The binder covers a patch of strands and neighbouring loops on phage P2 GpU, from Desulfovibrionaceae. This surface mixes aromatic and aliphatic side chains with threonines and a few acidic residues. The binder, an 85-residue miniprotein, meets it with helices 3 and 4.

Target sequence: MMYQGVLGTFFFTVTDAEVATFRDLKQQREIQFAEHKCVSGLPKVQHTGRNLDTLSLTAQLFPLTPLALTVDMRIDALRELAVLGEEVPLVLGLTYYGLYVLKSVEVQHRIFHNGVTMSAEIALNLTEYN

Starting binder: SRIAELEALLKIAQEGGNEALYDVLDEIVKIYPDDKLVKYIIKLADIAAQYPPDSEAGREYYSAFRNAVIAFLKHHIEEEKAANN

All structures and outcomes here are computed rather than measured, so real binding may differ. Each round tests one replacement in the binder against the baseline, the best design so far.

## Round 1: Position 75

Problem: What does tryptophan in place of His75 do on helix 4?

Solution: The variant ranks worse. Histidine rests against the target's Tyr96. The larger ring may be hard to fit there, but the variant cannot be placed reliably, so its contacts are unknown.

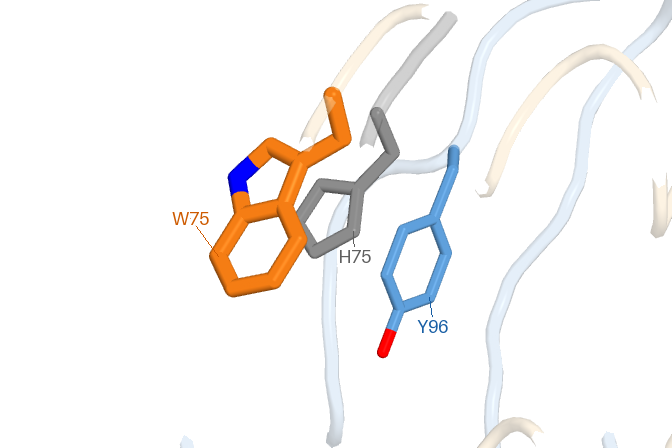
Tryptophan (orange) in place of His75 (gray), with target Tyr96 (blue). In every panel, a dashed line is a polar contact in that particular model; the text counts only contacts that most of the models share.

## Round 2: Position 71

Problem: How does helix 4 fare with glycine in place of Ala71?

Solution: Predicted affinity is lower. Alanine sits against the target's Leu94, Thr95 and Tyr96. The new binding arrangement is uncertain, though glycine removes a methyl group and generally makes helices less stable.

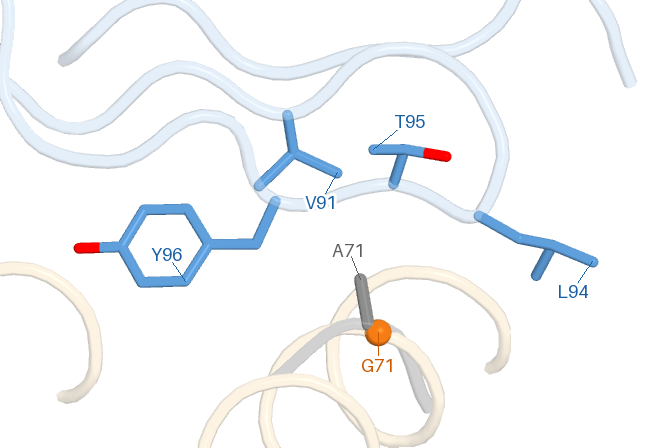
Glycine in place of Ala71, overlaid on the earlier pose, with target Leu94, Thr95 and Tyr96.

## Round 3: Position 37

Problem: What follows from histidine in place of Leu37, on helix 3?

Solution: This design is predicted to bind more weakly. Leucine meets the target's Pro89, Val91 and Tyr96, a greasy patch that probably suits polar histidine less well. No dependable model of the complex confirms this.

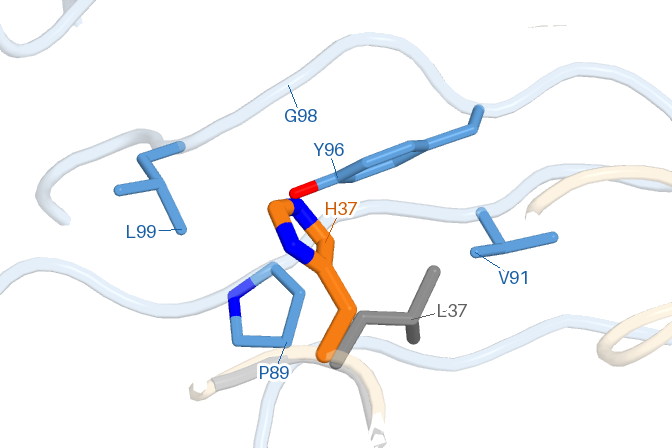
Histidine in place of Leu37, overlaid on the earlier pose, with target Pro89, Val91 and Tyr96.

## Round 4: Position 71

Problem: What about serine in place of Ala71?

Solution: It ranks worse. The binder's placement is uncertain, but a hydroxyl may be awkward to bury where alanine meets the target's Leu94, Thr95 and Tyr96. The starting design remains the baseline.

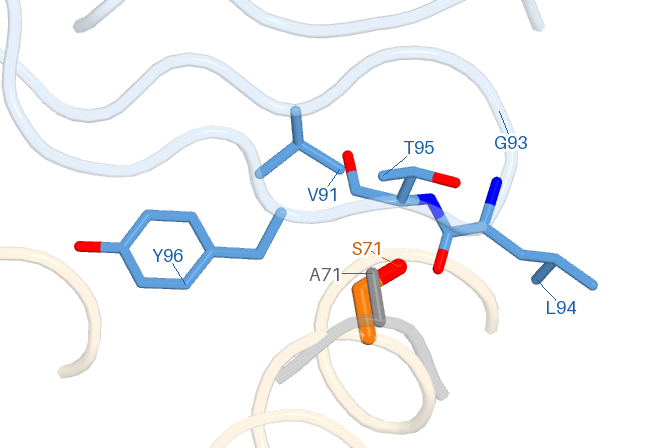
Serine in place of Ala71, with target Leu94, Thr95 and Tyr96.

## Round 5: Position 56

Problem: How does leucine in place of Glu56, on helix 4, compare?

Solution: It is predicted to bind far more tightly and becomes the baseline. Glutamate holds a negative charge near the target's Asp16, whereas leucine lies against both Thr15 and Asp16. The gain probably combines relief from repulsion with new packing.

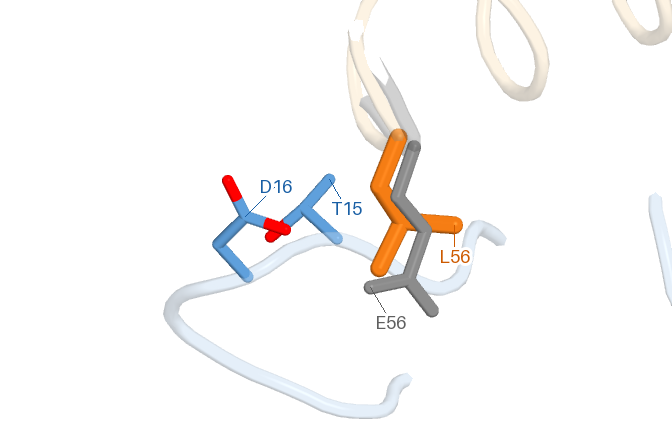
Leucine in place of Glu56, with target Thr15 and Asp16.

## Round 6: Position 60

Problem: What happens one helical turn along, with asparagine in place of Glu60?

Solution: Predicted affinity is higher, and Asn60 is kept. Glutamate hydrogen-bonds to the target's Tyr3 and Gln4 and touches Val14. Asparagine retains the Tyr3 bond and Val14 contact, and adds a bond to the Val14 backbone. The shorter amide seems to fit well enough to offset the Gln4 bonds lost here and at binder Asn67.

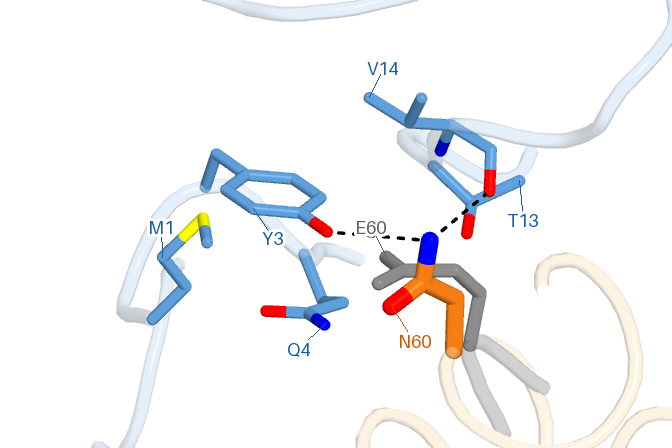
Asparagine in place of Glu60, with target Tyr3, Gln4 and Val14.

## Round 7: Position 56

Problem: Where does glutamine in place of Leu56 rank?

Solution: It ranks far worse. Glutamine still touches the target's Thr15 but loses Asp16, and binder Asn60 loses its hydrogen bond to target Tyr3. Since glutamine is also neutral, leucine appears to offer more in this pose than the absence of charge.

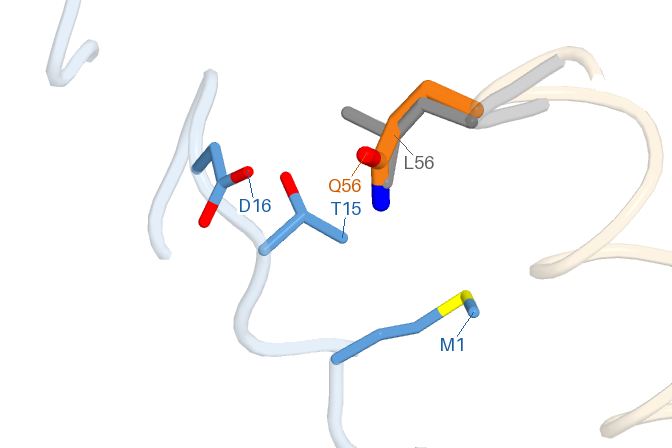
Glutamine in place of Leu56, the old binder overlaid on the new pose, with target Thr15 and Asp16.

## Round 8: Position 64

Problem: What is the effect of glutamate in place of Ala64, on helix 4?

Solution: Predicted affinity is about the same, and alanine stays. Both side chains contact the target's Gln4. Binder Asn67 regains its hydrogen bond to Gln4 without a clear net benefit.

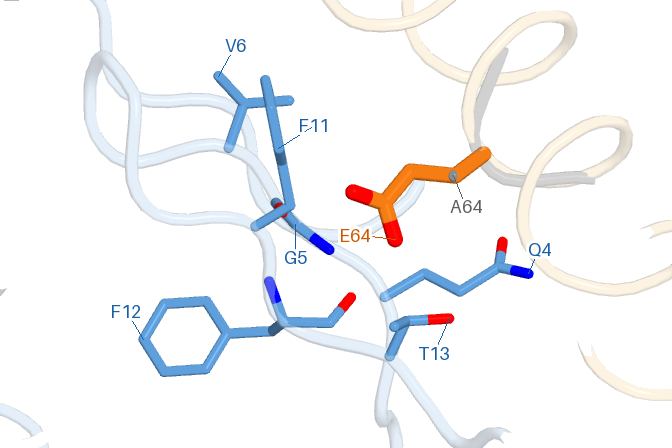
Glutamate in place of Ala64, with target Gln4, Val6 and Phe11.

## Round 9: Position 71

Problem: How does the design respond to arginine in place of Ala71?

Solution: It is predicted to bind far more weakly. No reliable pose emerges, but a long, charged side chain probably cannot fit where alanine meets the target's Leu94, Thr95 and Tyr96. Together with glycine and serine, this suggests a site suited to a methyl group.

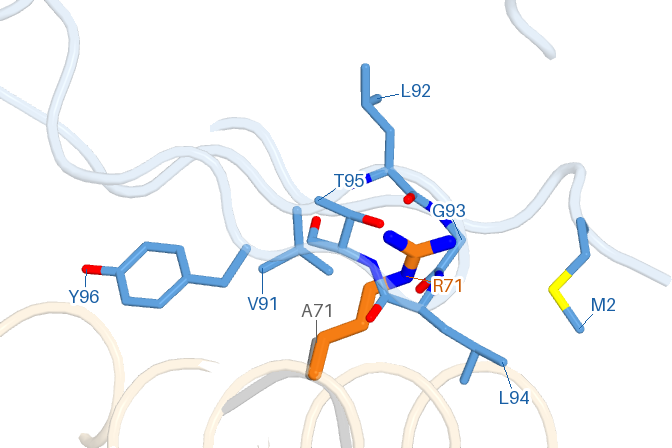
Arginine in place of Ala71, overlaid on the earlier pose, with target Leu94, Thr95 and Tyr96.

## Round 10: Position 67

Problem: What comes of alanine in place of Asn67, on helix 4?

Solution: Predicted affinity is far lower. Asparagine leans on the target's Leu94, while alanine meets Tyr3 in a shifted pose. Helix 3 gains contacts with target Val88 and Thr9 but loses others with Val91, Phe11 and the Glu87 backbone. With so much moving, no single contact explains the drop.

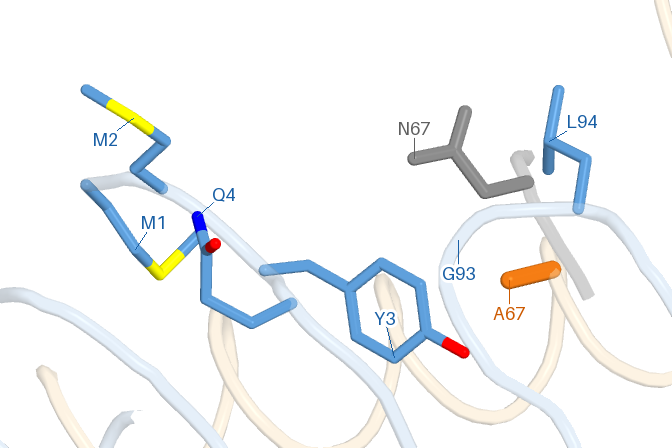
Alanine in place of Asn67, with target Tyr3, Gln4 and Leu94.

## Round 11: Position 36

Problem: How does tyrosine in place of Lys36 fare on helix 3?

Solution: The design ranks worse. Lysine forms salt bridges with the target's Glu86 and Glu87 and a hydrogen bond to the Glu87 backbone. Tyrosine also hydrogen-bonds to Glu87 and preserves contact with target Leu99, so the missing positive charge is the likely cost.

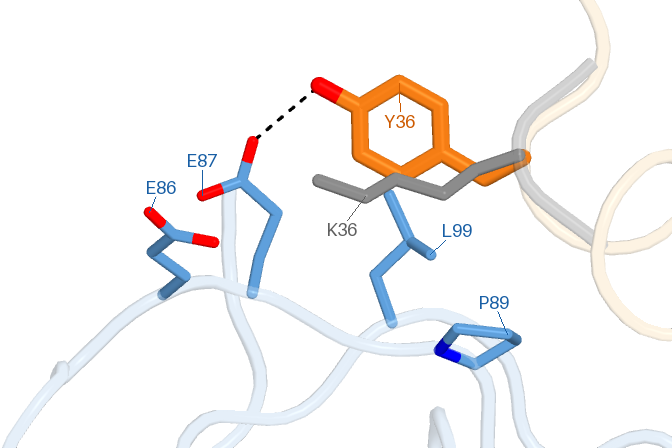
Tyrosine in place of Lys36, with target Glu86, Glu87 and Leu99.

## Round 12: Position 40

Problem: What does asparagine in place of Tyr40 do on the same helix?

Solution: The variant is predicted to bind more weakly. Tyrosine lies across the target's Gly8, Thr9 and Pro89. With asparagine the binder docks differently, and the amide hydrogen-bonds to the backbone of target Leu94 and Tyr96. The broad ring may help to position helix 3.

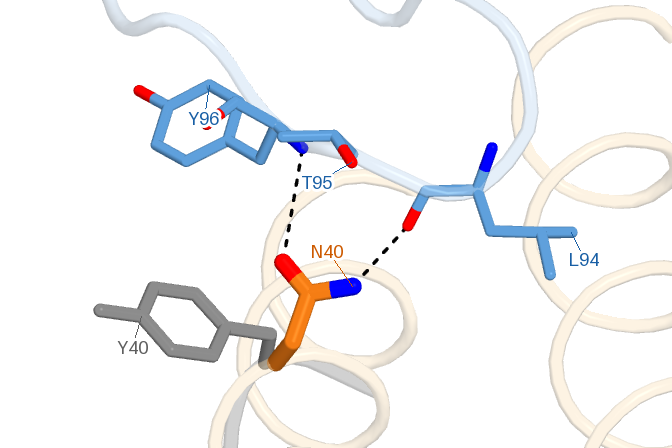
Asparagine in place of Tyr40, the old binder overlaid on the new pose, with target Leu94, Thr95 and Tyr96.

## Round 13: Position 57

Problem: What happens with leucine in place of Ala57, on helix 4?

Solution: It ranks better, and Leu57 joins the baseline. Alanine touches the target's Thr15, whereas leucine reaches Phe11 and Leu69, probably burying more hydrophobic surface. The binder shifts too: its Tyr40 gains target Val88, and its Leu44 and Ile47 meet target Thr9. In exchange, helix 3 gives up contacts with target Val91, Phe11 and the Glu87 backbone.

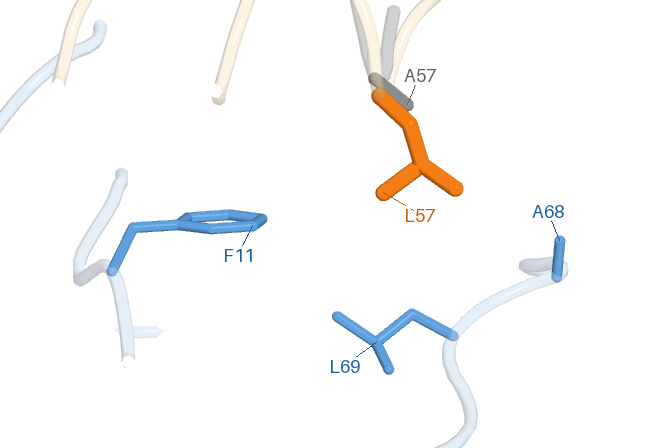
Leucine in place of Ala57, the old binder overlaid on the new pose, with target Phe11, Ala68 and Leu69.

## Round 14: Position 61

Problem: How does tryptophan in place of Tyr61, on helix 4, compare?

Solution: Predicted affinity is far lower. Tyrosine rests on the target's Phe11, and tryptophan adds Thr13 and Thr15. However, the binder moves, recovering some earlier helix 3 contacts while losing the salt bridge to target Glu86 and contacts with Val88 and Thr9. The bulkier ring may force a poorer overall fit.

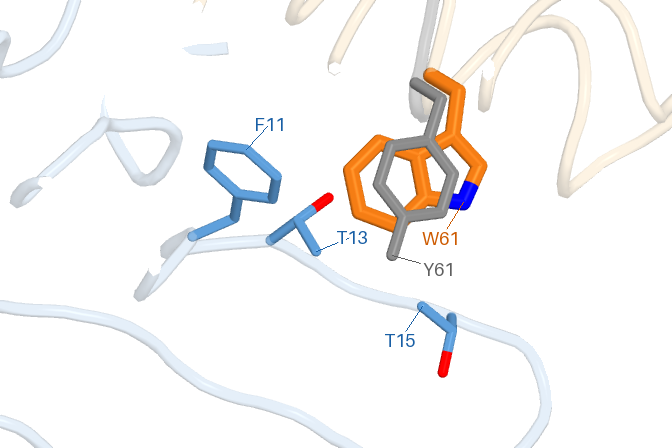
Tryptophan in place of Tyr61, the old binder overlaid on the new pose, with target Phe11, Thr13 and Thr15.

## Round 15: Position 74

Problem: What about arginine in place of Lys74, further along helix 4?

Solution: The ranking is essentially unchanged, so lysine stays. Lysine only grazes the target's Leu94. Arginine makes fuller contact with the same charge, which apparently adds little.

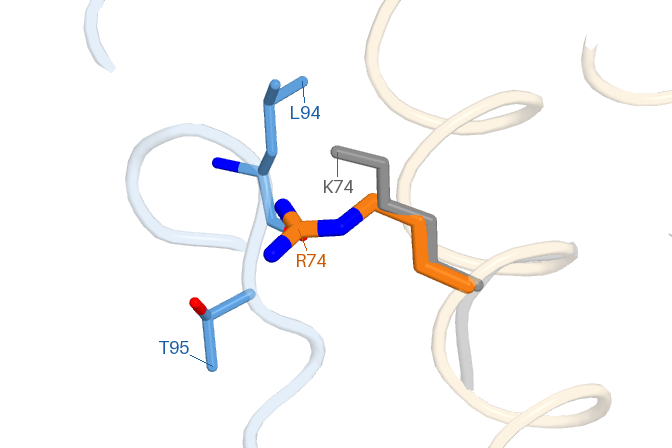
Arginine in place of Lys74, with target Leu94 and Thr95.

## Round 16: Position 57

Problem: What is the effect of methionine in place of Leu57?

Solution: This variant is predicted to bind more weakly. Both residues reach the target's Phe11 and Leu69, but binder Asn60 loses its hydrogen bond and packing with target Thr13. Branched leucine may seat this stretch of helix better than flexible methionine.

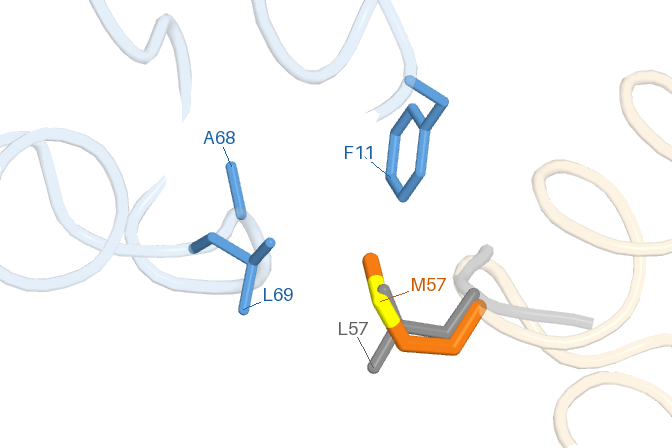
Methionine in place of Leu57, with target Phe11, Ala68 and Leu69.

## Round 17: Position 60

Problem: Where does glutamine in place of Asn60 rank?

Solution: It ranks far worse. In the current pose, asparagine contacts the target's Phe11 and Thr13 and hydrogen-bonds to the latter. Glutamine keeps the packing but loses the bond, perhaps because its extra methylene carries the amide out of position.

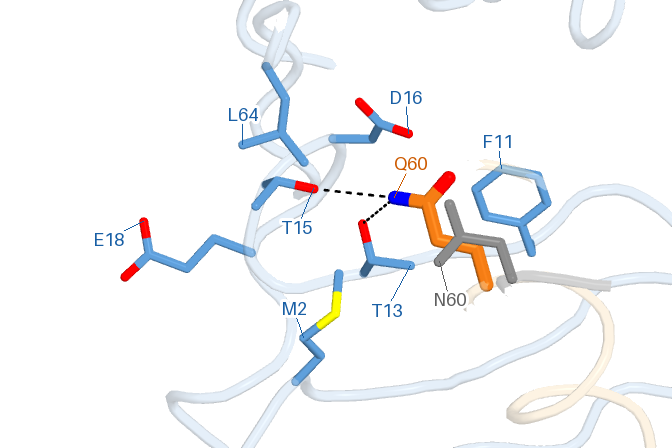
Glutamine in place of Asn60, with target Phe11 and Thr13.

## Round 18: Position 56

Problem: How does glutamine in place of Leu56 fare on the current baseline?

Solution: Predicted affinity holds about level, and leucine stays. Leucine now touches the target's Ala17, while glutamine hydrogen-bonds to the backbone of target Pro66. Binder Leu57 gains target Ala68, and binder Asn60 loses packing against target Thr13. The contrast with round 7 probably reflects this position's new neighbours after the shift in pose.

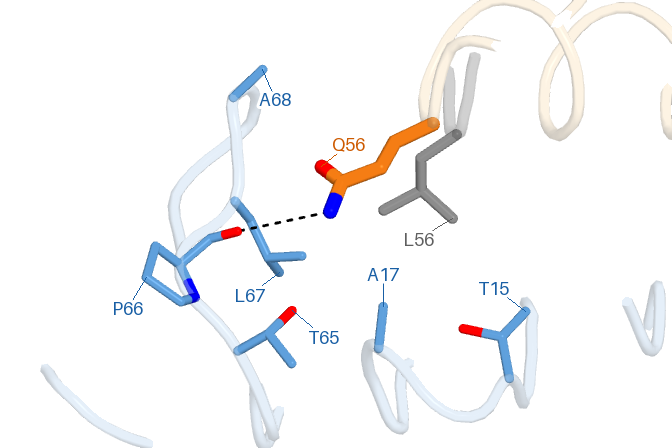
Glutamine in place of Leu56, with target Ala17, Pro66 and Ala68.

## Round 19: Position 61

Problem: What follows from alanine in place of Tyr61?

Solution: The design is predicted to bind far more weakly. Alanine scarcely reaches the target's Phe11, where tyrosine rests. Binder Leu44 and Ala64 pick up Phe11, and binder Leu56 meets target Thr15. Yet binder Leu57 loses target Phe11 and Leu69, and the salt bridge to target Glu86 breaks. The ring seems to support contacts beyond its own.

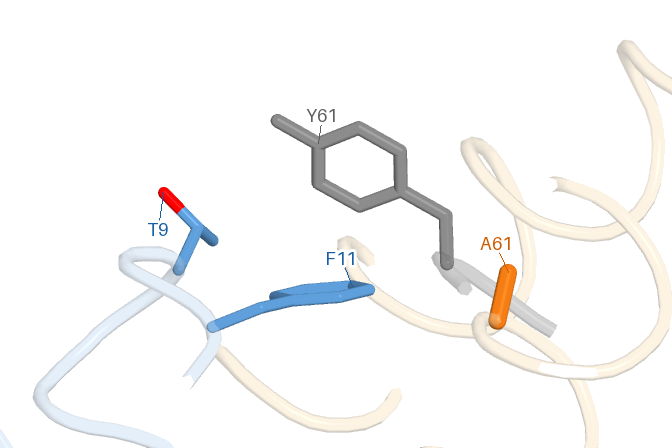
Alanine in place of Tyr61, with target Thr9 and Phe11.

## What the predictions favor

The best design comes from round 13 and ranks far better than the start. It carries leucine in place of Glu56, leucine in place of Ala57 and asparagine in place of Glu60.

Final binder: SRIAELEALLKIAQEGGNEALYDVLDEIVKIYPDDKLVKYIIKLADIAAQYPPDSLLGRNYYSAFRNAVIAFLKHHIEEEKAANN

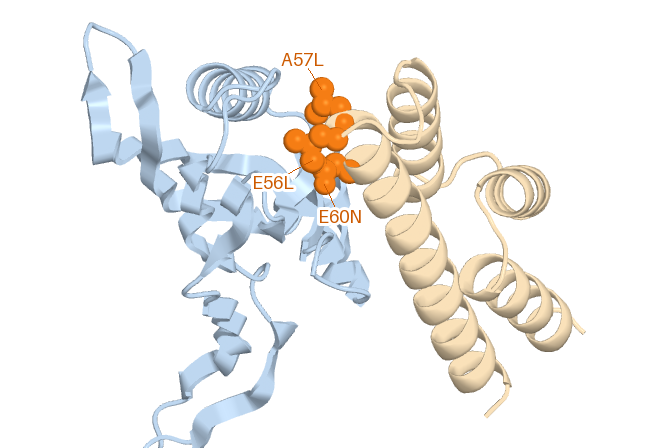
The final complex, with the target pale blue, the binder pale orange and side chains that differ from the start as orange spheres.

On the binder's helix 4, the predictions favor leucine at 57 and tyrosine at 61 around the target's Phe11, with asparagine at 60 hydrogen-bonding to target Thr13. Leucine at 56 suits the poses before and after the shift, while glutamine matches it only afterwards. Further along, they favor Asn67 and a small Ala71 against target Leu94, and His75 against target Tyr96.

On helix 3, they favor a positive Lys36 beside the target's Glu86 and Glu87, a hydrophobic Leu37 against target Pro89 and Tyr96, and an aromatic Tyr40 across target Gly8, Thr9, Val88 and Pro89.

The predictions argue against negative charge near the target's Asp16, small or polar substitutes at binder positions 37 and 40, and glycine, serine or arginine at 71. Size and shape appear to matter as much as chemical class: methionine at 57, glutamine at 60 and tryptophan at 61 all resemble the residues they replace, yet all lower predicted affinity.